Client: What part of the target does this binder cover?

Consultant: A largely hydrophobic patch of helices, strands and loops on a macro domain-containing protein from Bacilli. Nothing here is measured at the bench; every structure and every effect on binding is a model's prediction.

Client: The target sequence is: MLHVVQGDLLESDCTVIAHQCNCFNTMGAGIAKQIKNKYPLAYVMDQQAPYSPMDRLGEVTFAFYDSPPLLIFNLYGQYSYGKGRHTDYNALSNSISKMMRTIQSMPEHVRQEFPFVKVGVPYGLGSGLAGGYWNKVKLILDYYSEEFKIDIFAYKL

The starting binder, an 88-residue minibinder, is: MTALEKVLETAIIRERVEVELEDGSIEPVELNLTKDGGLFASRTGIRRASPESKPKPPPATFWFQLLSEFLRRIRKNPEFREKVRRAR

The two are predicted to dock like this:
């Protein structure tokens, strides 16, 4: 089930966090810039992935931190950036699906390093600077939350 | 300076490990641990499925094998565990 909660995603107890990225490796504004500053390995994984921009759309990359255990997913739900609507709902849906499959693919001994699996996203994922509609993104998040039986928490400041 | 170079400046551990890819091949990589706990792999060789294929990032199983190898070394190797402790 998708849950909307009050709080700062980057100060939360989530063990998996995700945000939407463009396919041009900027991470230059909004929550993406905050993630780049706090978790620079997330940006390195974004930069180092050998995708062309077109092949990146609908994919994911992620970084892992061990202290505390944390997965950070870059969801390629938009091709470009700037003014106007850039969110591609099919691409975002594919990215969320791939993230959920990745979480479920963790070997037992890796999963045991996490105190629990708690997935957090920013409230308004894909809707703020990327220009998508939060009501549509909410439905996509809730669909995959139910499909994979993993709760998703949208953090609203 | 590149984002990779900035992260590598914070690397406190650099260890050569071998990981088994989904196709059964063994890839030698450099395991990097950053001061803030980031686990990163640098390739020590060149690997490509074929010249005609599009390049792809390593699959999730690669990253989980890297993490598994790190955890194994912490658990089973007192010298490695002490090296990590001193570096942090």
């Amino acid at each position: 089930m998708l849950h909307v909660v009050q709080g700062d995603l980057l100060e939360s107890d989530c063990t998996v966090i995700a945000h939407q990225c463009n396919c041009f490796n900027t991470m230059g504004a909004g929550i993406a810039k905050q993630i780049k500053n706090k978790y620079p390995l997330a940006y390195v994984m974004d930069q180092q992935a050998p995708y062309s921009p077109m092949d990146r759309l609908g994919e994911v990359t992620f970084a892992f931190y061990d202290s505390p255990p944390l997965l950070i997913f870059n969801l390629y739900g938009q091709y470009s950036y700037g003014k106007g609507r850039h969110t591609d709902y099919n691409a975002l849906s594919n990215s969320i699906s791939k993230m959920m499959r990745t979480i479920q693919s963790m070997p037992e001994h890796v999963r045991q390093e996490f105190p629990f699996v708690k997935v957090g996203v920013p409230y308004g994922l894909g809707s703020g600077l990327a220009g998508g509609y939060w009501n549509k993104v909410k439905l996509i998040l809730d669909y995959y939350s139910e499909e994979f039986k993993i709760d998703i928490f949208a953090y609203k400041l | 300076m590149t984002a990779l170079e900035k992260v590598l400046e914070t690397a406190i551990i650099r260890e050569r490990v071998e990981v088994e890819l989904e196709d059964g091949s063994i890839e030698p990589v450099e395991l990097n641990l950053t001061k803030d706990g980031g686990l990163f792999a640098s390739r020590t060789g060149i690997r490509r499925a074929s010249p005609e294929s599009k390049p792809k990032p390593p699959p999730a199983t690669f990253w989980f094998q890297l993490l598994s190898e790190f955890l194994r070394r912490i658990r089973k190797n007192p010298e490695f565990r002490e090296k990590v402790r001193r570096a942090r």

How do they fit together?

Consultant: The binder's first helix lies against target P40, Y43 and V44. Its third strand pairs with the target's backbone, binder G37 to target D66 and binder L39 to target F64. A binder loop meets target P50 and Y51, and the second helix covers target F62, F64 and the stretch from T102 to E113. Both chains have an F64, so I always specify whose. Mutations are all in the binder.

Client: The first round is S42I+R72E. Is predicted binding up, down or flat?

Consultant: Up, by a large margin, so this becomes the running best. Binder R72, in the second helix, has no lasting contact, whereas E72 rests against target H109. Glutamate may suit that histidine better, and it removes a positive charge. Strand position 42 makes no stable target contact as serine or isoleucine, though isoleucine generally favors strands. Neither mutation can take the credit alone.

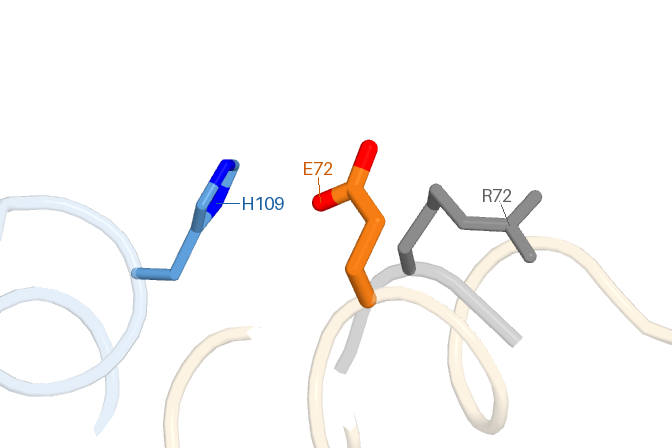
R72E beside target H109, with the old side chain gray, the new one orange and target residues blue. In every panel, a dashed line is a polar contact in that particular model; the text follows the consensus of the predictions, so the two can differ.

Client: True or false: L4R+F64M+R88T would cost the binder some binding.

Consultant: True, predicted binding falls. Binder L4, in the first helix, packs against target V44, which arginine only grazes. Methionine at binder 64 keeps most of the phenylalanine's hydrophobic neighbors but loses target M106. At the binder's tail, T88 gives up arginine's salt bridge to target D66 and hydrogen bond to S67. Any of these could contribute, despite some new contacts elsewhere.

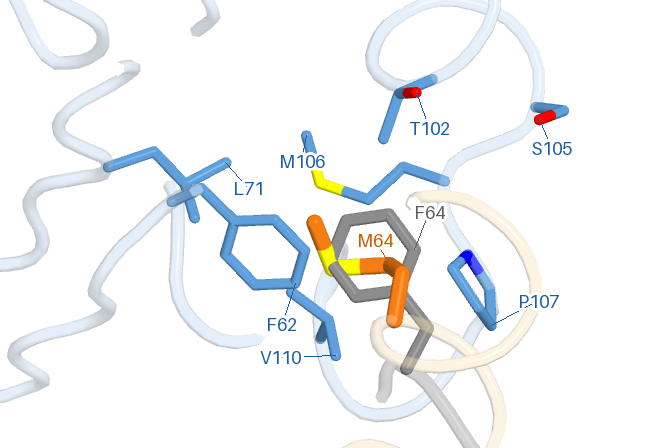
F64M among target F62, L71, T102, S105, M106, P107 and V110.

Client: Pick the word for V29L: stronger or weaker?

Consultant: Stronger in the prediction, and it is carried forward. Neither valine nor leucine at this second-strand position holds a target contact. Elsewhere, binder R43 gains target P50, binder L67 gains target F62, and binder L71 gains target D66. Leucine may adjust the binder's own packing and so seat the interface better.

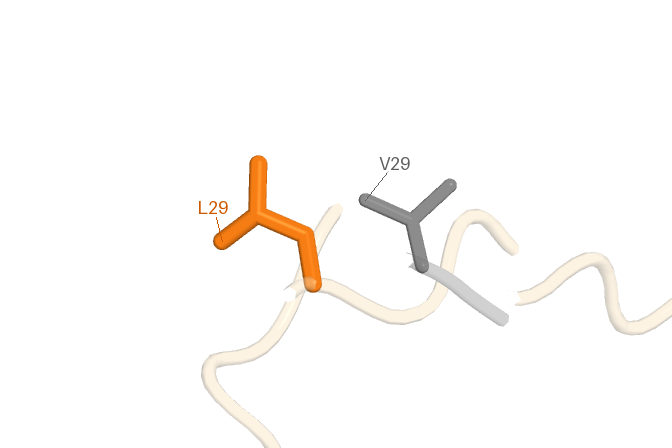
V29L, with no target residue near enough to draw.

Client: Would A41S bind less well than the running best?

Consultant: No, it is predicted to bind about as well, and the running best stays. Binder A41, in the third strand, just brushes target M45. Serine loses that touch, and binder R43 leaves target P50. Apparently neither contact matters much here.

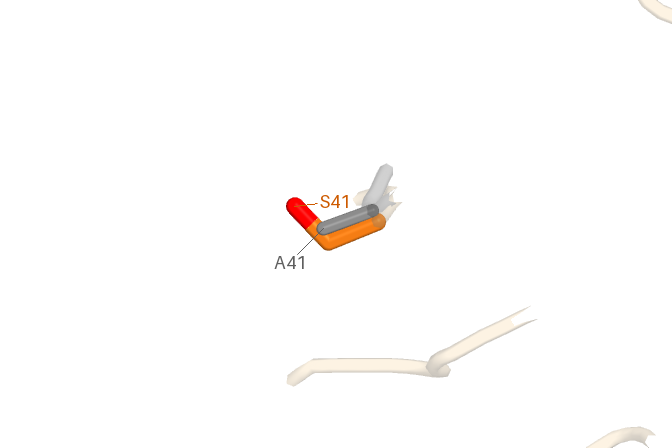
A41S, with no target residue within drawing range.

Client: What consequence does P58T have?

Consultant: Modelled binding becomes much weaker. Binder P58, in the loop before the second helix, only skims target Y51, and threonine makes no stable contact. That hardly explains the drop. Proline restricts the backbone, so it may hold the loop in shape. Consistent with a wider shift, binder L4, F40 and R43 lose target V44, M45 and P50 respectively, while the second helix picks up contacts.

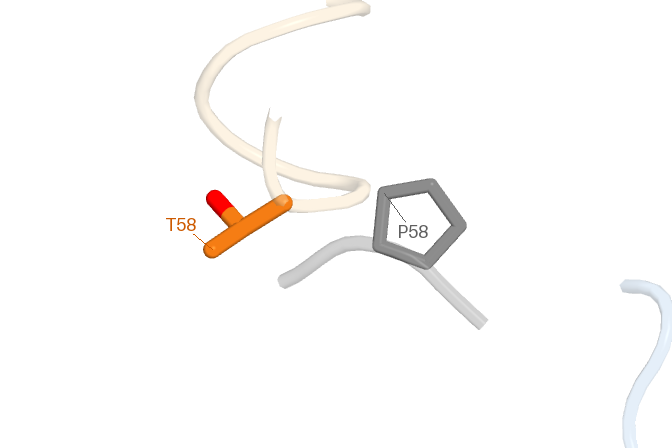
P58T, with no target residue close enough to show.

Client: For A60D+E72G, which direction does binding move?

Consultant: Downward, by the prediction. Binder A60, in the second helix, sits against target F62 and T102. Aspartate gains a hydrogen bond to T102 but puts a charge beside the aromatic ring, which is probably costly. G72 abandons target H109, and glycine tends to loosen helices. The blame could lie with either.

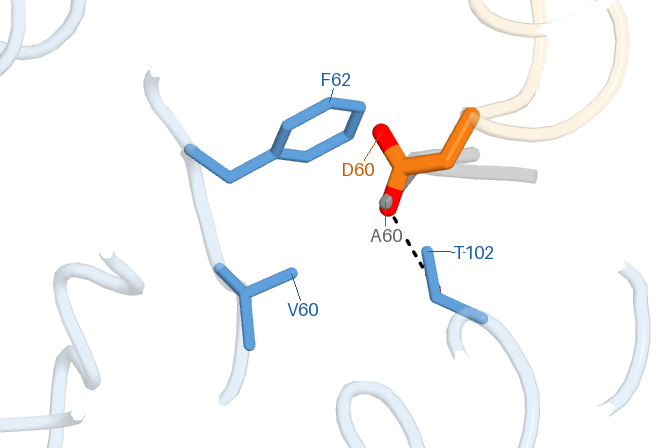
A60D near target V60, F62 and T102.

Client: Up, down or flat for D36E+F40P?

Consultant: Sharply down in the prediction, with no reliable bound arrangement. In the running best, binder loop residue D36 touches target Y65, and binder F40 lies against target L41 and M45. Proline removes that aromatic side chain and tends to distort a strand, here right beside the backbone pairing. It is the likelier culprit, though D36E is not tested separately.

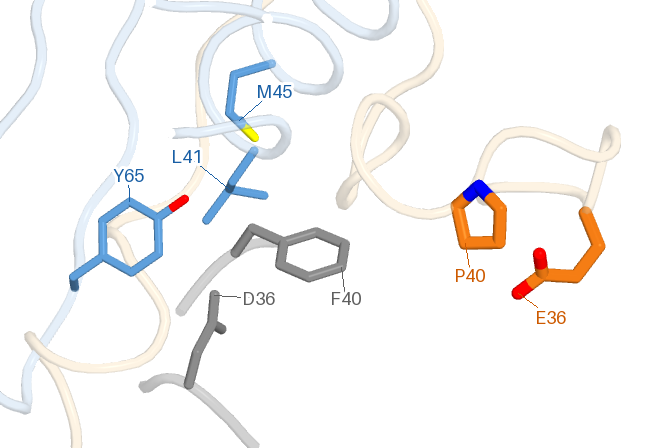
D36E and F40P, laid onto the earlier design's pose, with target L41, M45 and Y65.

Client: True or false: A3F+G38W+L39M would cost binding.

Consultant: True, the predicted loss is large, and no convincing complex forms. Beforehand, binder A3 meets target Y43, binder G38 lightly touches target L41, F64 and Y65, and binder L39 pairs with and packs against target F64. Glycine 38 sits between the paired strand residues, where tryptophan may simply not fit, but the other mutations could share responsibility.

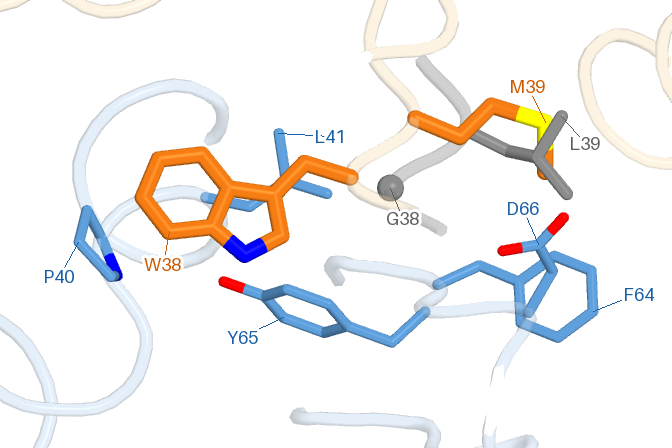
G38W and L39M with target P40, L41, F64, Y65 and D66.

Client: Stronger or weaker with P57F?

Consultant: Neither; predicted binding is about equal, so it is not kept. At this binder loop position, phenylalanine lies against target P50 and Y51 just as proline does. Either ring seems to offer them a suitable nonpolar surface.

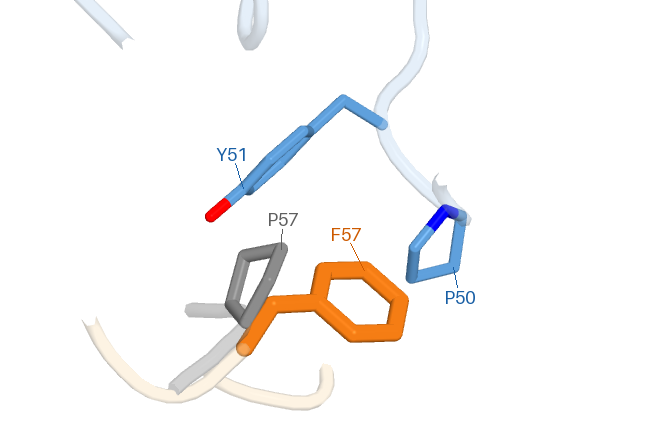
P57F beside target P50 and Y51.

Client: Would L39F+R43I+F64D bind less well than the running best?

Consultant: Yes, far less well by the prediction, which finds no dependable placement. All three positions have contacts in the running best: binder L39 with target F64 and D66, binder R43 with target P50, and binder F64 with target F62, F64, L71, T102, M106 and P107. Burying aspartate in that greasy pocket should be expensive, although the strand mutations may hurt too.

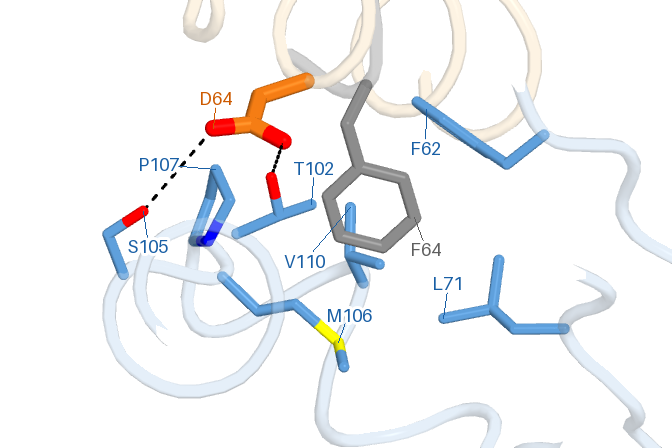
F64D among target F62, L71, T102, S105, M106, P107 and V110.

Client: What does P57F+S68N do to binding?

Consultant: Essentially nothing in the model, and the running best stands. Binder F57 adds target A49 to P50 and Y51. In the second helix, S68 touches target P107, while N68 also reaches target F64 and V110. Since P57F alone is neutral, asparagine looks tolerated. Its polar amide may gain little from those nonpolar neighbors.

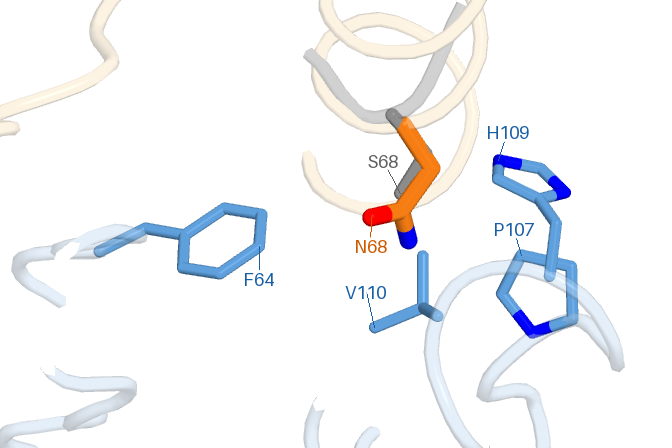
S68N with target F64, P107, H109 and V110.

Client: Which way does binding go with D36T+A41K+L67F?

Consultant: Downward, as computed. Binder T36 only brushes target Y65, where aspartate packs against it, and binder K41 barely reaches target M45 and Q48. In the second helix, F67 keeps leucine's contacts with target F62 and F64 and adds M45. Meanwhile binder L4, L39 and F40 lose target V44, D66 and M45 respectively. The larger ring might displace its neighbors, but no mutation is isolated.

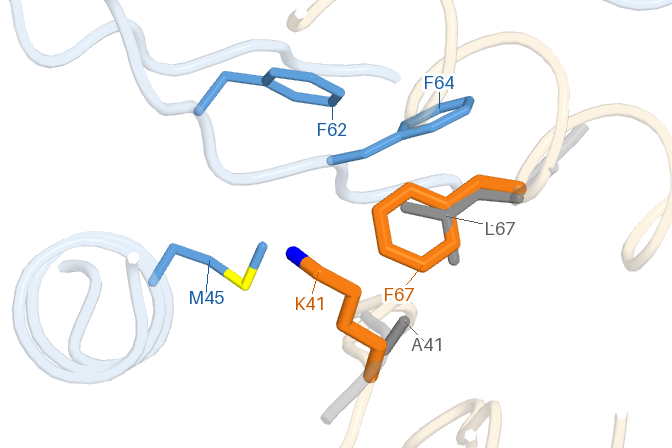
L67F and A41K with target M45, F62 and F64.

Client: Up, down or flat for P57S?

Consultant: Down, in the prediction. Serine still touches target P50 and Y51 and even hydrogen bonds to the P50 backbone, while binder L67 loses target F62. Since phenylalanine is tolerated at 57, proline's rigidity is probably not essential. Nonpolar surface seems to matter more than the added hydrogen bond.

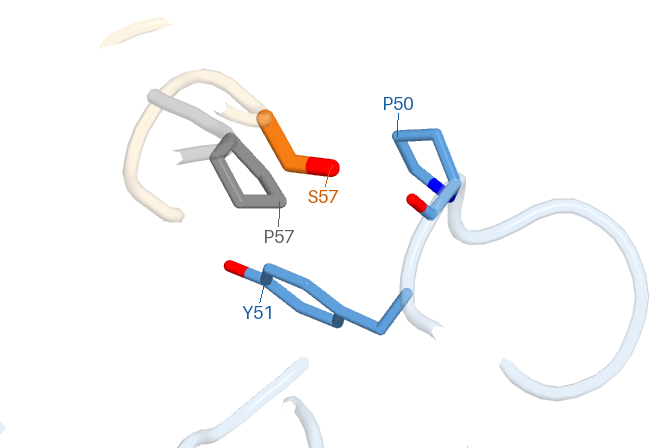
P57S beside target P50 and Y51.

Client: True or false: A3Y+F64V would cost binding.

Consultant: False; predicted binding holds about level, and the running best is unchanged. Binder Y3 keeps alanine's contact with target Y43 and extends to K36 and P40. Binder V64 retains target F62, F64, T102 and M106 but loses L71 and P107. The pocket may accept a smaller hydrophobic residue, or the tyrosine may be offsetting a loss.

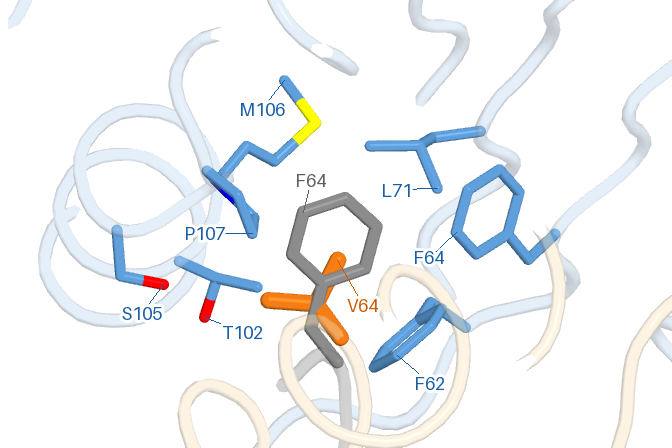
F64V among target F62, F64, L71, T102, S105, M106 and P107.

Client: Stronger or weaker with R16E+P28F+I46L?

Consultant: Stronger, as modelled, making it the new running best. These positions lie in the binder's first, second and third strands, and none holds a target contact before or after. Binder R75 gains a hydrogen bond to the backbone of target H109, while binder L39 and F40 lose target D66 and M45 respectively. The benefit is presumably indirect, perhaps from a better-formed sheet, and belongs to the set as a whole.

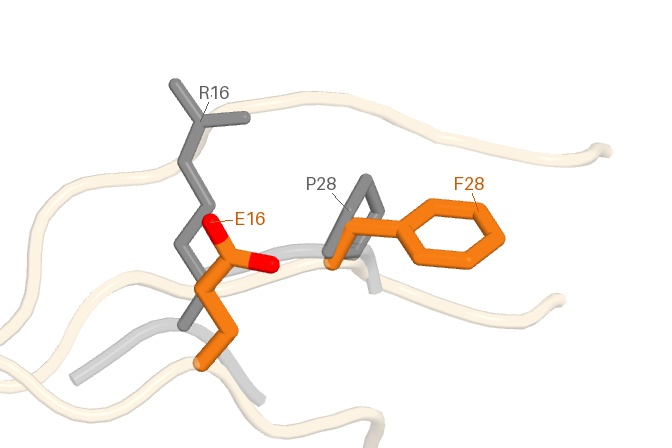
R16E and P28F, with no target residue near enough to draw.

Client: Would L4F+L67I bind less well than the running best?

Consultant: Yes, much less well in the prediction. Binder F4 keeps target V44 and adds Q48. Binder I67 keeps target F64 but trades F62 for V110, and binder L71 loses target D66. Isoleucine branches near the backbone and may fit this helix position poorly, or phenylalanine may crowd the first helix. The contacts alone do not explain so large a drop.

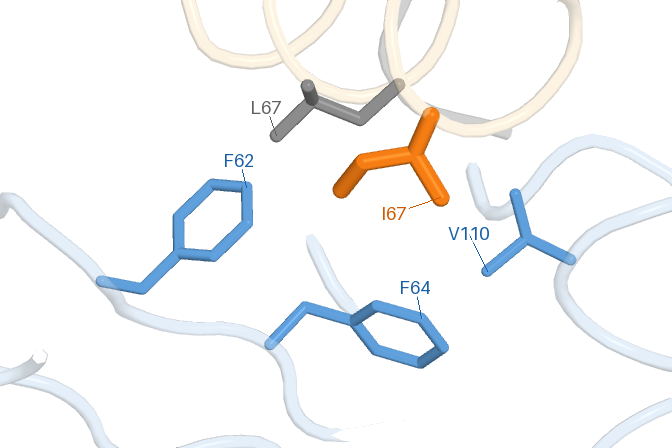
L67I with target F62, F64 and V110.

Client: Which design is best overall?

Consultant: The one carrying R16E+P28F+V29L+S42I+I46L+R72E. It is predicted to bind far better than the start, with a confidently modelled interface. Its sequence is: MTALEKVLETAIIREEVEVELEDGSIEFLELNLTKDGGLFAIRTGLRRASPESKPKPPPATFWFQLLSEFLERIRKNPEFREKVRRAR

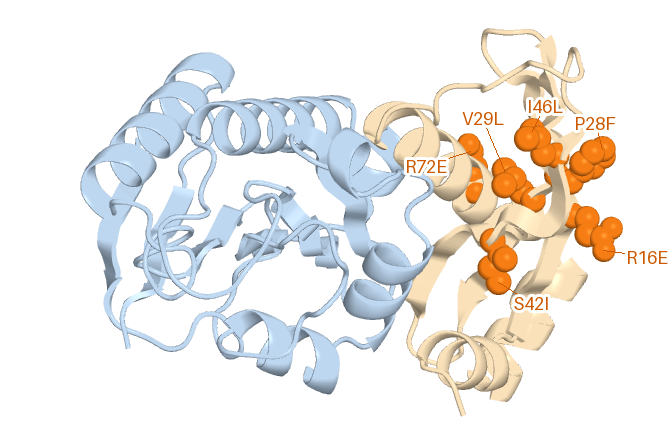
The final complex, with the target pale blue, the binder pale orange and side chains that differ from the start as orange spheres.

Client: So what does this target want from a binder?

Consultant: The predictions favor a strand that pairs with target F64 and D66 through binder L39 and G37, with glycine retained at 38 and phenylalanine at 40 against target L41. Alongside it they favor a nonpolar helix face, binder A60, W63, F64 and L67, over target F62 and its hydrophobic neighbors. Binder 57 does best with a nonpolar ring against target P50 and Y51, followed by proline at 58. Leucine at binder 4 covers target V44. At the rim, binder E72 and R75 meet target H109, and binder R75 and R88 form salt bridges with target E113 and D66.

The predictions disfavor serine at binder 57 and threonine at 58. Less certainly, because those mutations come in groups, they disfavor charge at 60 or 64, bulk or proline in the pairing strand, and replacing the leucines at 4 and 67. Added contacts alone do not ensure a predicted gain, and strand positions away from the target deserve attention, since every improving round changes at least one.